# Designing a minibinder against a DUF3168 domain-containing protein

Target, a DUF3168 domain-containing protein: MVAWLAERLPEVRVCTKLPAAERLREELPVVRVRRAPGGQSTHAGETTVLFELDALDTDPEVVWATTRAATEELVALSTRFYQNVLVDDVRLHSGPGQATHPDPELYRTFQIVRLASRSDG

Starting binder: DEFLDKIFSKMSSKDLLEILRFLARLMEKNGVDNPVIQRIVYIIMKVLLRRDPDNPELDKFLEGYEHRNPELMFVLQMLYSEAQDAVEYNQ

Predicted structure:
Amino acid sequence: MVAWLAERLPEVRVCTKLPAAERLREELPVVRVRRAPGGQSTHAGETTVLFELDALDTDPEVVWATTRAATEELVALSTRFYQNVLVDDVRLHSGPGQATHPDPELYRTFQIVRLASRSDG
Amino acid sequence: DEFLDKIFSKMSSKDLLEILRFLARLMEKNGVDNPVIQRIVYIIMKVLLRRDPDNPELDKFLEGYEHRNPELMFVLQMLYSEAQDAVEYNQ
Repeated sequence: MVAWLAERLPEVRVCTKLPAAERLREELPVVRVRRAPGGQSTHAGETTVLFELDALDTDPEVVWATTRAATEELVALSTRFYQNVLVDDVRLHSGPGQATHPDPELYRTFQIVRLASRSDG
Repeated sequence: DEFLDKIFSKMSSKDLLEILRFLARLMEKNGVDNPVIQRIVYIIMKVLLRRDPDNPELDKFLEGYEHRNPELMFVLQMLYSEAQDAVEYNQ
């Protein structure tokens, strides 16, 4: 998911951990993918994991454009083979919505992405 | 609110989780949009995550709403994410 978004959005910093607060504004726009609470382990060997997908920038128009672009690329991944693997278990679960960041100059979106995987022994 | 943060910081994690359960029930009954309730939930989550960033009881609390009330689950996940960022930002 991160590798795909980074490949498809080369002008966006795609990460799992935000840059340090003193450097964050220099690396905008940013898309962060972070494990979220929820999901279920193990129902007949199926595991569902939830991730948050956040976009950050100082310009609200850029934040929402970045959000839409990331969503579009995730939809594209979910309907195709990537690196010889059919990827059709990535889904937008909830959102997007507007969230807050401790730096008041930053606009942030928040959405939940669902990844289903099958664990068989 | 620094005042609420100080008050909640003196409470046990068990009691804070009980307050979260009560507030979640209010949000189910009265709707998820009350900004005062959301702020209180956010502050409690911030206190709990400051104590233990991988709090398993807080994760269990959130998981209880995933199928039961998806709208509430989304709001709780967003407040959780904001609380995580607040704790990390102040490190």

All structures and binding effects described here are computed predictions, not laboratory measurements.

## Binder helices 4 and 5

Problem: What would you expect Glu66Ala/Met73Tyr/Gln77Met to do to the starting design's binding, if anything?

Solution: Strengthen it, the prediction says, so this mutant becomes the current lead. Where Met73 only grazes the target, Tyr73 lies against its Leu50, His93 and Ile112 and hydrogen-bonds to its Pro37 backbone. Binder Met77 gives up glutamine's bond to that backbone but keeps nonpolar contacts, while Ala66 trades a hydrogen bond to target Gly39 for a backbone bond to His93. Better coverage of this largely nonpolar surface may explain the joint gain.

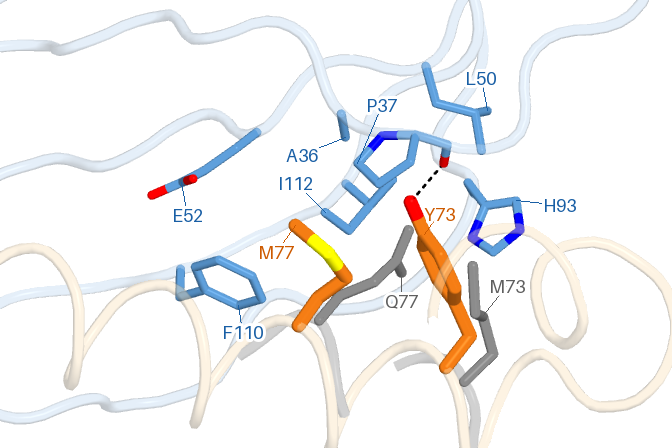
Gln77Met and Met73Tyr near target Pro37, Leu50, His93 and Ile112, with old side chains gray, new ones orange and target residues blue. Each close-up shows one of several predicted models, with close polar atoms joined by dashes; the text goes by what most predictions agree on, which may be fewer bonds.

Problem: How does Phe74Asn/Ser81Trp/Glu82Gln affect recognition of the target?

Solution: Predicted recognition suffers greatly, and the current lead stays. The mutant cannot be placed reliably, so its contacts are unknown. In the current lead, Phe74 rests on target Phe110, Glu82 hydrogen-bonds to target Thr100, and Ser81 to target Arg34, Glu52 and Arg108. Tryptophan may be too bulky for serine's polar site.

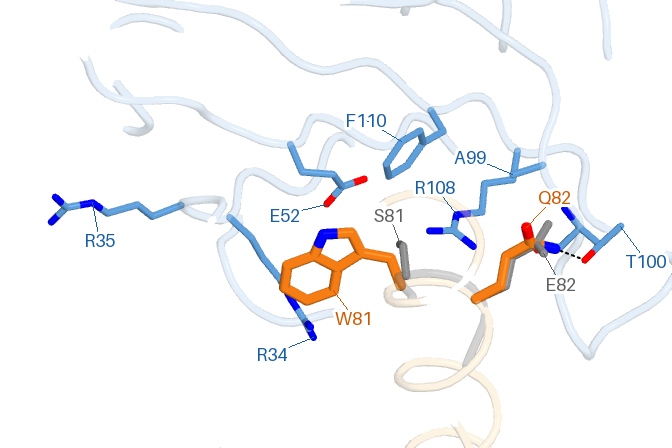
Ser81Trp and Glu82Gln near target Arg34, Glu52, Thr100 and Arg108.

Problem: Is Glu63Ala/Met78Arg/Ala86Ile affinity-enhancing, affinity-reducing or affinity-neutral?

Solution: Affinity-enhancing, as modelled, and it becomes the current lead. Binder Ile86 settles against target Pro102, which alanine hardly reaches. Ala63 still meets target Pro37, and Arg78, like methionine, meets target Ala99 and Phe110. The added nonpolar contact may help, though no mutation is tested alone.

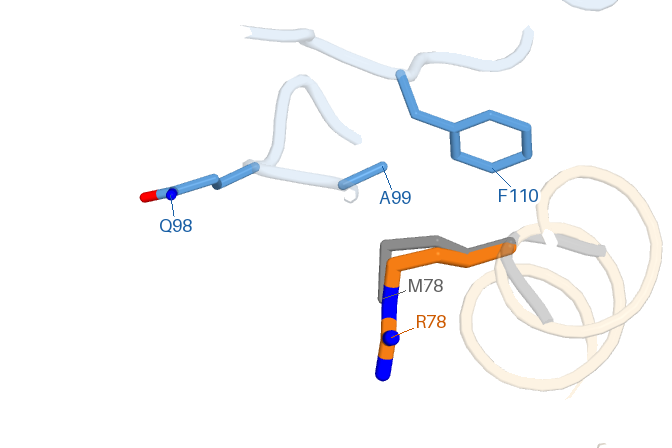
Met78Arg near target Gln98, Ala99 and Phe110.

Problem: Should Asp1Ser/Asp59Glu be considered a gain-of-binding mutant?

Solution: Yes, it is predicted to gain binding and becomes the current lead. The contacts do not explain why: before and after, binder residue 1 has no lasting target contact and residue 59 touches target Pro37.

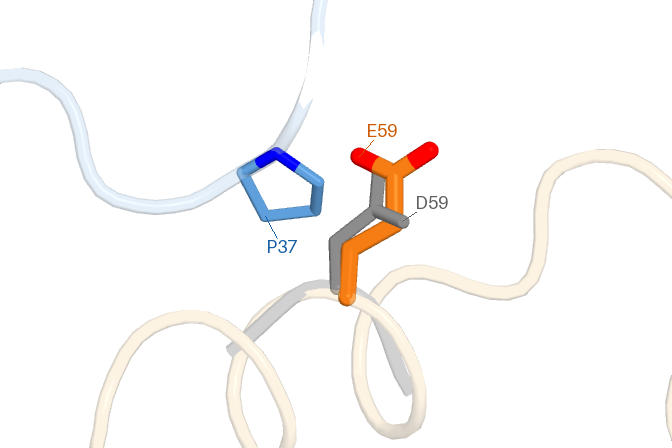
Asp59Glu beside target Pro37.

## Around target His93 and Ser94

Problem: Does Leu16Lys/Lys46Gln/Phe74His give tighter, looser or the same binding?

Solution: About the same in the prediction, so the current lead stays. Binder His74 keeps phenylalanine's contacts with target Ser94 and Phe110, loses Gly95 and adds a hydrogen bond to Ser94. Another flat ring apparently serves here. Binder positions 16 and 46 lie outside the interface.

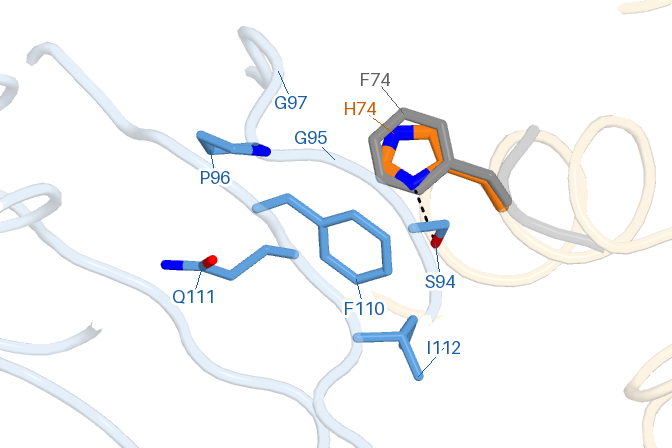
Phe74His near target Ser94, Gly95 and Phe110.

Problem: What, if anything, should Ala66Ile/Tyr73Phe/Phe74Val do to binding strength?

Solution: It is expected to weaken binding and is set aside. Lacking the hydroxyl, binder Phe73 cannot hydrogen-bond to the target's Pro37 backbone, and the smaller Val74 loses target Gly95 and Phe110. Ile66 reaches target Leu50 but loses the backbone bond to His93. Any of these losses could contribute.

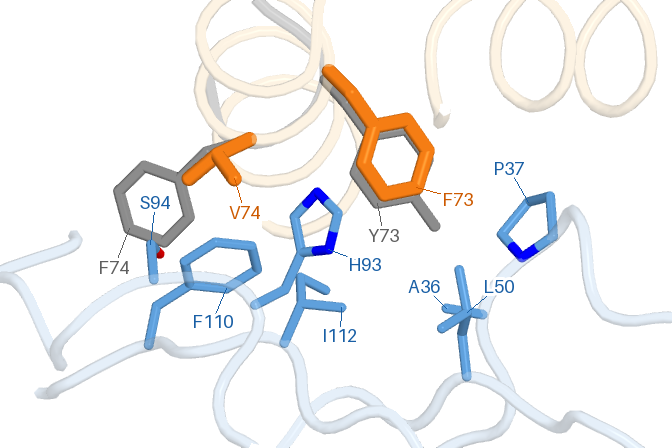
Tyr73Phe and Phe74Val near target Pro37, His93, Ser94 and Phe110.

## The target's arginines and the periphery

Problem: What happens to target recognition with Glu59Val/Asp85Val/Tyr89Phe?

Solution: Modelled recognition suffers, and the mutant is dropped. Binder Asp85 forms salt bridges with target Arg32, Arg34 and Arg108, which valine cannot, and Ser81 also loses its bond to Arg34. Val59 and Phe89 keep their predecessors' contacts, so the missing charge at 85 is the likeliest cause.

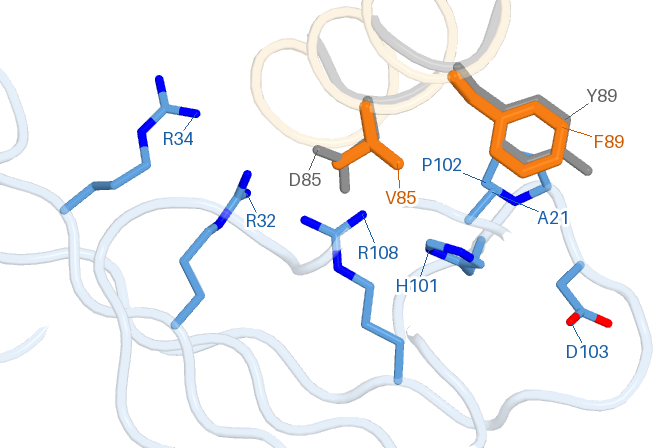
Asp85Val and Tyr89Phe near target Arg32, Arg34, Pro102 and Arg108.

Problem: Would you categorise Leu62Phe/Asp85Glu as enhancing, reducing or neutral for affinity?

Solution: Roughly neutral, as computed, so the current lead stays. Binder Glu85 keeps the salt bridge to target Arg32 but not those to Arg34 and Arg108, while Phe62 replaces leucine against target Pro37. A negative charge near the arginines may matter more than its exact pairing.

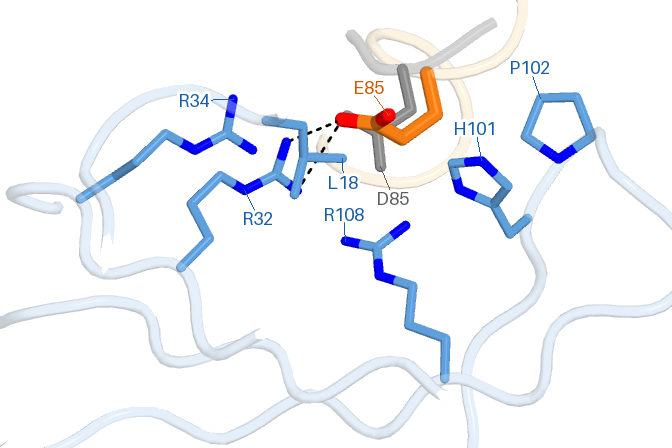
Asp85Glu near target Arg32, Arg34 and Arg108.

Problem: Does Phe3Tyr/Lys46Gln count as a gain-of-binding mutant?

Solution: No, predicted binding is essentially unchanged, and it is not kept. These positions, in binder helices 1 and 3, make no sustained target contact before or after.

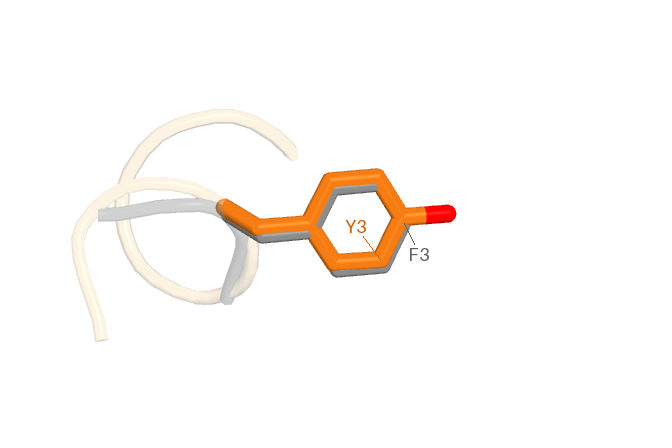
Phe3Tyr, with no target residue close enough to draw.

Problem: What is the verdict on Pro70Ile/Gln84Lys/Tyr89Pro: tighter, looser or the same?

Solution: Much the same, as modelled, leaving the current lead in place. Binder Ile70 meets target His93 and Ser94 more fully than proline does. However, Lys84 loses glutamine's hydrogen bond to target Arg34, and Pro89 loses tyrosine's contacts with target Ala21 and Pro102. These changes may cancel, or each may matter little.

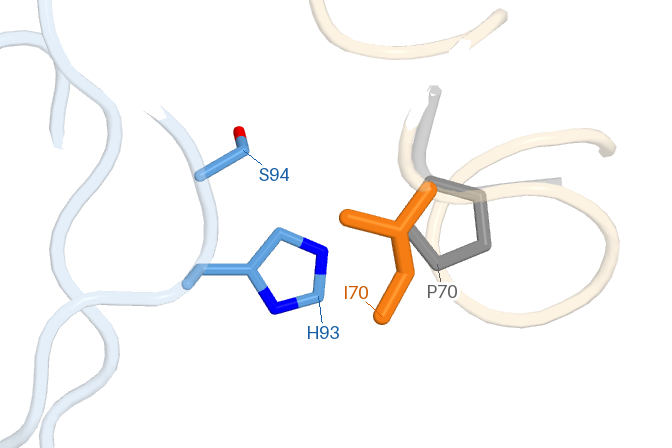
Pro70Ile beside target His93 and Ser94.

Problem: How would you expect Leu62Lys/Met77Arg/Glu82Asp to change binding strength, if at all?

Solution: Hardly at all, by prediction, and it is not carried forward. Binder Arg77 keeps most of methionine's nonpolar contacts and adds a salt bridge to target Glu52. Asp82 leaves target Ala99 and Thr100 to pair with Arg108. Losses may offset these bridges: binder residues 59 and 62 leave target Pro37, and the binder-to-target links Ser81–Glu52 and Asp85–Arg34 disappear.

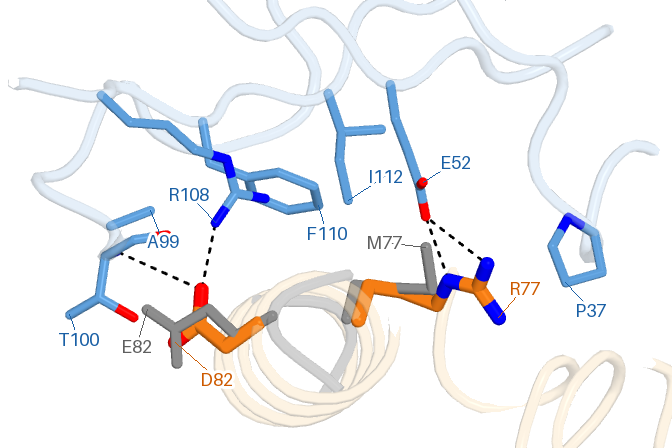
Met77Arg and Glu82Asp near target Glu52, Thr100, Arg108 and Phe110.

## Binder helix 5 and the surrounding scaffold

Problem: What effect does Ala66Gln/Arg78Leu/Ile86Ala have on recognition?

Solution: Computed recognition suffers, so the current lead stays. Binder Gln66 reaches target Leu50 and swaps the His93 hydrogen bond for one to Gly39. Leu78 loses target Ala99, and Ala86 only brushes target Pro102. Thinner coverage of that target loop may contribute.

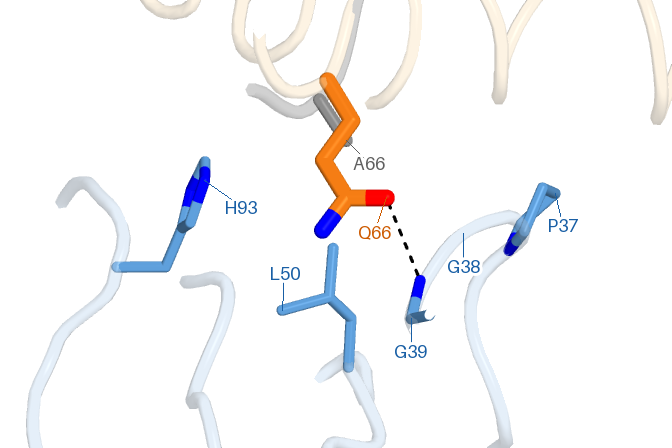
Ala66Gln near target Gly38, Gly39, Leu50 and His93.

Problem: Does Leu62Met/Tyr73Ile/Arg78Phe enhance affinity, reduce it or leave it alone?

Solution: It sharply reduces predicted affinity and is discarded. Binder Ile73 retains only a faint touch on target His93, losing tyrosine's hydrogen bond and packing, and Met77 loses target Pro37 and Phe110. Met62 and Phe78 keep the earlier contacts, which points to position 73 without isolating it.

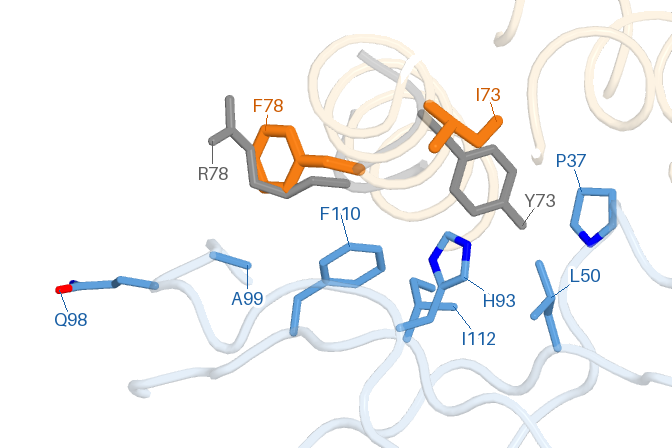
Arg78Phe and Tyr73Ile near target Pro37, His93, Ala99 and Phe110.

Problem: Is Gln84Tyr/Asp85Trp/Ile86Arg a gain-of-binding mutant?

Solution: No, it shows a large predicted loss and is not kept. Binder Trp85 spreads over target residues including Leu18, Leu56 and His101, but forfeits aspartate's salt bridges. Binder positions 81 and 84 stop hydrogen-bonding to target Arg34, while Arg86 still meets target Pro102. Extra bulk seems a poor substitute for complementary charge.

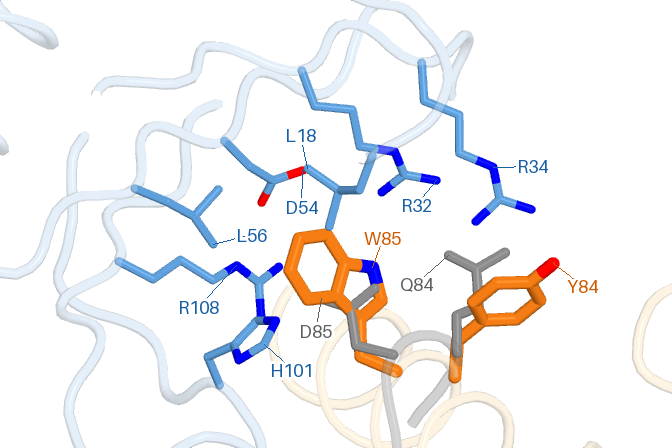
Asp85Trp and Gln84Tyr near target Leu18, Arg32, Arg34 and Arg108.

Problem: With Tyr73Phe/Met77Gln, is binding tighter, looser or the same?

Solution: Looser, as predicted, and the current lead stays. Binder Phe73 preserves the ring's packing but loses the bond to the target's Pro37 backbone. Gln77 keeps target Phe110 but loses Ala36, Pro37 and Ile112. Both the hydroxyl and methionine's nonpolar reach may matter.

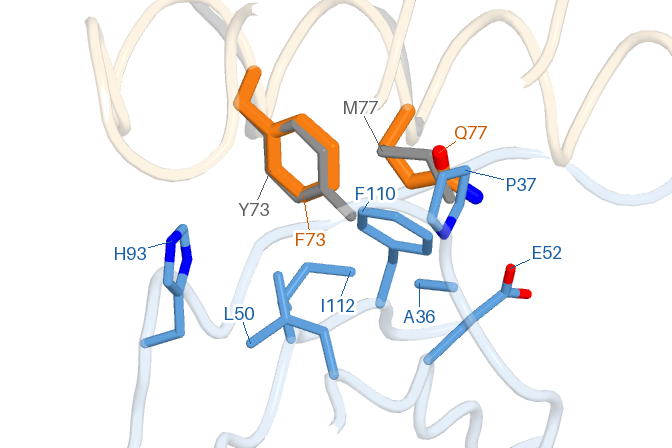
Tyr73Phe and Met77Gln near target Ala36, Pro37, Phe110 and Ile112.

Problem: What change in binding strength would you expect from Phe74Met/Gln84Asn?

Solution: A weakening is predicted, so it is set aside. Binder Met74 touches the same target residues as phenylalanine, while the shorter Asn84 loses the hydrogen bond to target Arg34. The Lys84 mutant loses that bond without a net penalty, so contacts alone do not settle the cause. A ring at 74 may simply fit better.

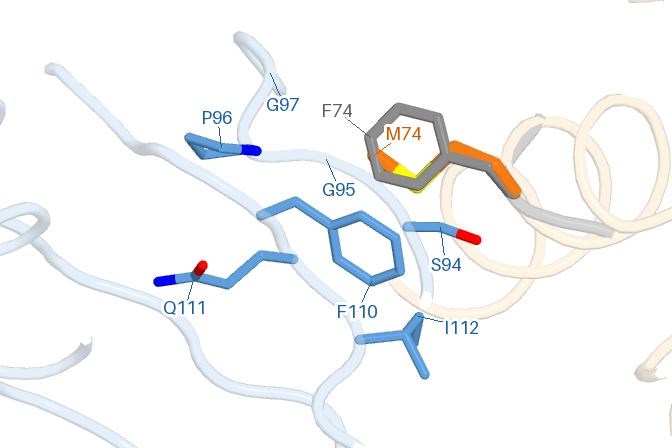
Phe74Met near target Ser94, Gly95 and Phe110.

Problem: How does Ala63Gln/Ser81Gln/Asp85Leu bear on recognition?

Solution: Predicted recognition suffers badly, and the mutant is dropped. Binder Leu85 touches target Pro102 and Arg108 but cannot form aspartate's salt bridges. Gln81 exchanges serine's bond to target Arg34 for one to Asp54, and Gln63 stays on target Pro37. Lost charge, perhaps with crowding at 81, is a plausible cause.

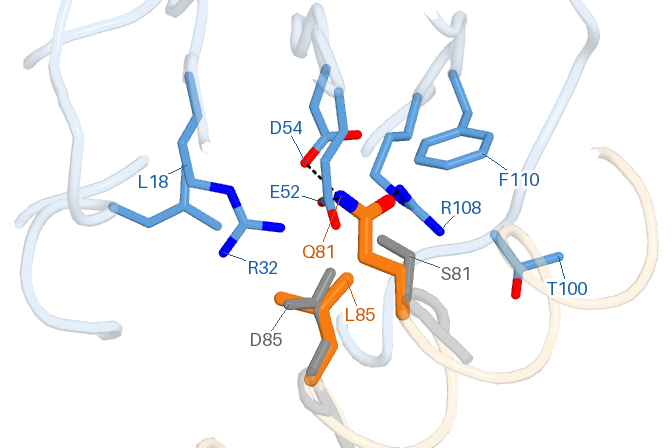
Ser81Gln and Asp85Leu near target Arg32, Glu52, Asp54 and Arg108.

Problem: Which describes Asp33Gly/Arg39Glu: affinity-enhancing, affinity-reducing or affinity-neutral?

Solution: About neutral, as computed, so the current lead stays. Neither the binder's loop position 33 nor its helix 3 position 39 steadily engages the target in either form.

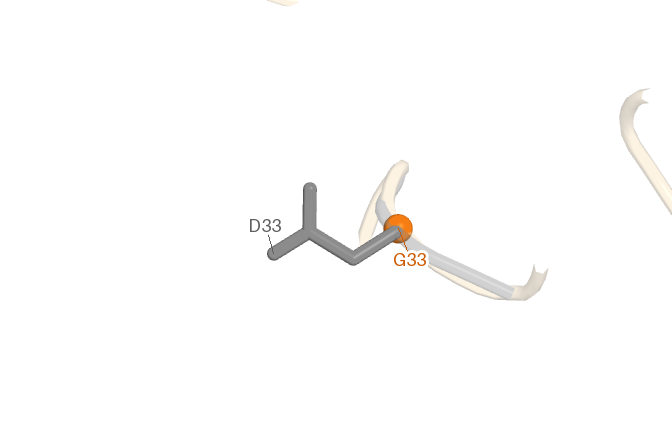
Asp33Gly, with no target residue close enough to draw.

## The whole interface

The best design carries Asp1Ser/Asp59Glu/Glu63Ala/Glu66Ala/Met73Tyr/Gln77Met/Met78Arg/Ala86Ile. It is predicted to be a far better binder than the starting design, with a confidently modelled interface.

Final binder: SEFLDKIFSKMSSKDLLEILRFLARLMEKNGVDNPVIQRIVYIIMKVLLRRDPDNPELEKFLAGYAHRNPELYFVLMRLYSEAQDIVEYNQ

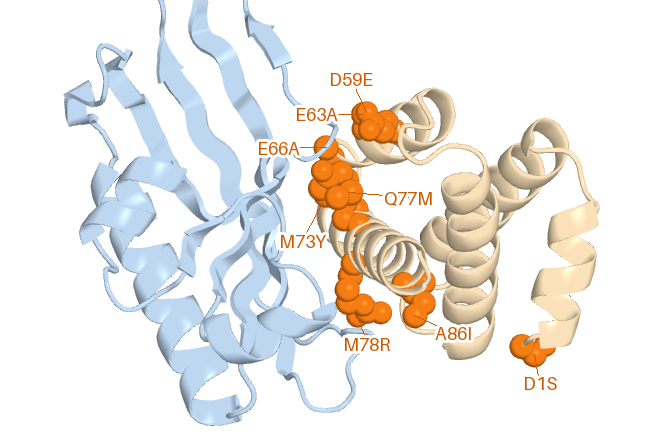
The final complex, with the target pale blue, the binder pale orange and side chains that differ from the start as orange spheres.

The predictions favor an interface carried by binder helix 5, with helix 4 resting on target Pro37 and Gly38. Because mutations come in groups, individual preferences are inferred.

For packing, the favored binder residues are a small alanine at 66, tyrosine at 73 for its ring and hydroxyl, and a flat ring at 74. Long side chains such as Met77 and Arg78 cover target Phe110, and Ile86 covers target Pro102. On the polar side, the predictions favor a small hydrogen-bonding serine at binder position 81, an acidic residue at 82, and a negative charge at 85 facing target Arg32, Arg34 and Arg108.

They disfavor hydrophobic replacements for binder Asp85, larger residues at 81, and losing the tyrosine at 73 or the ring at 74.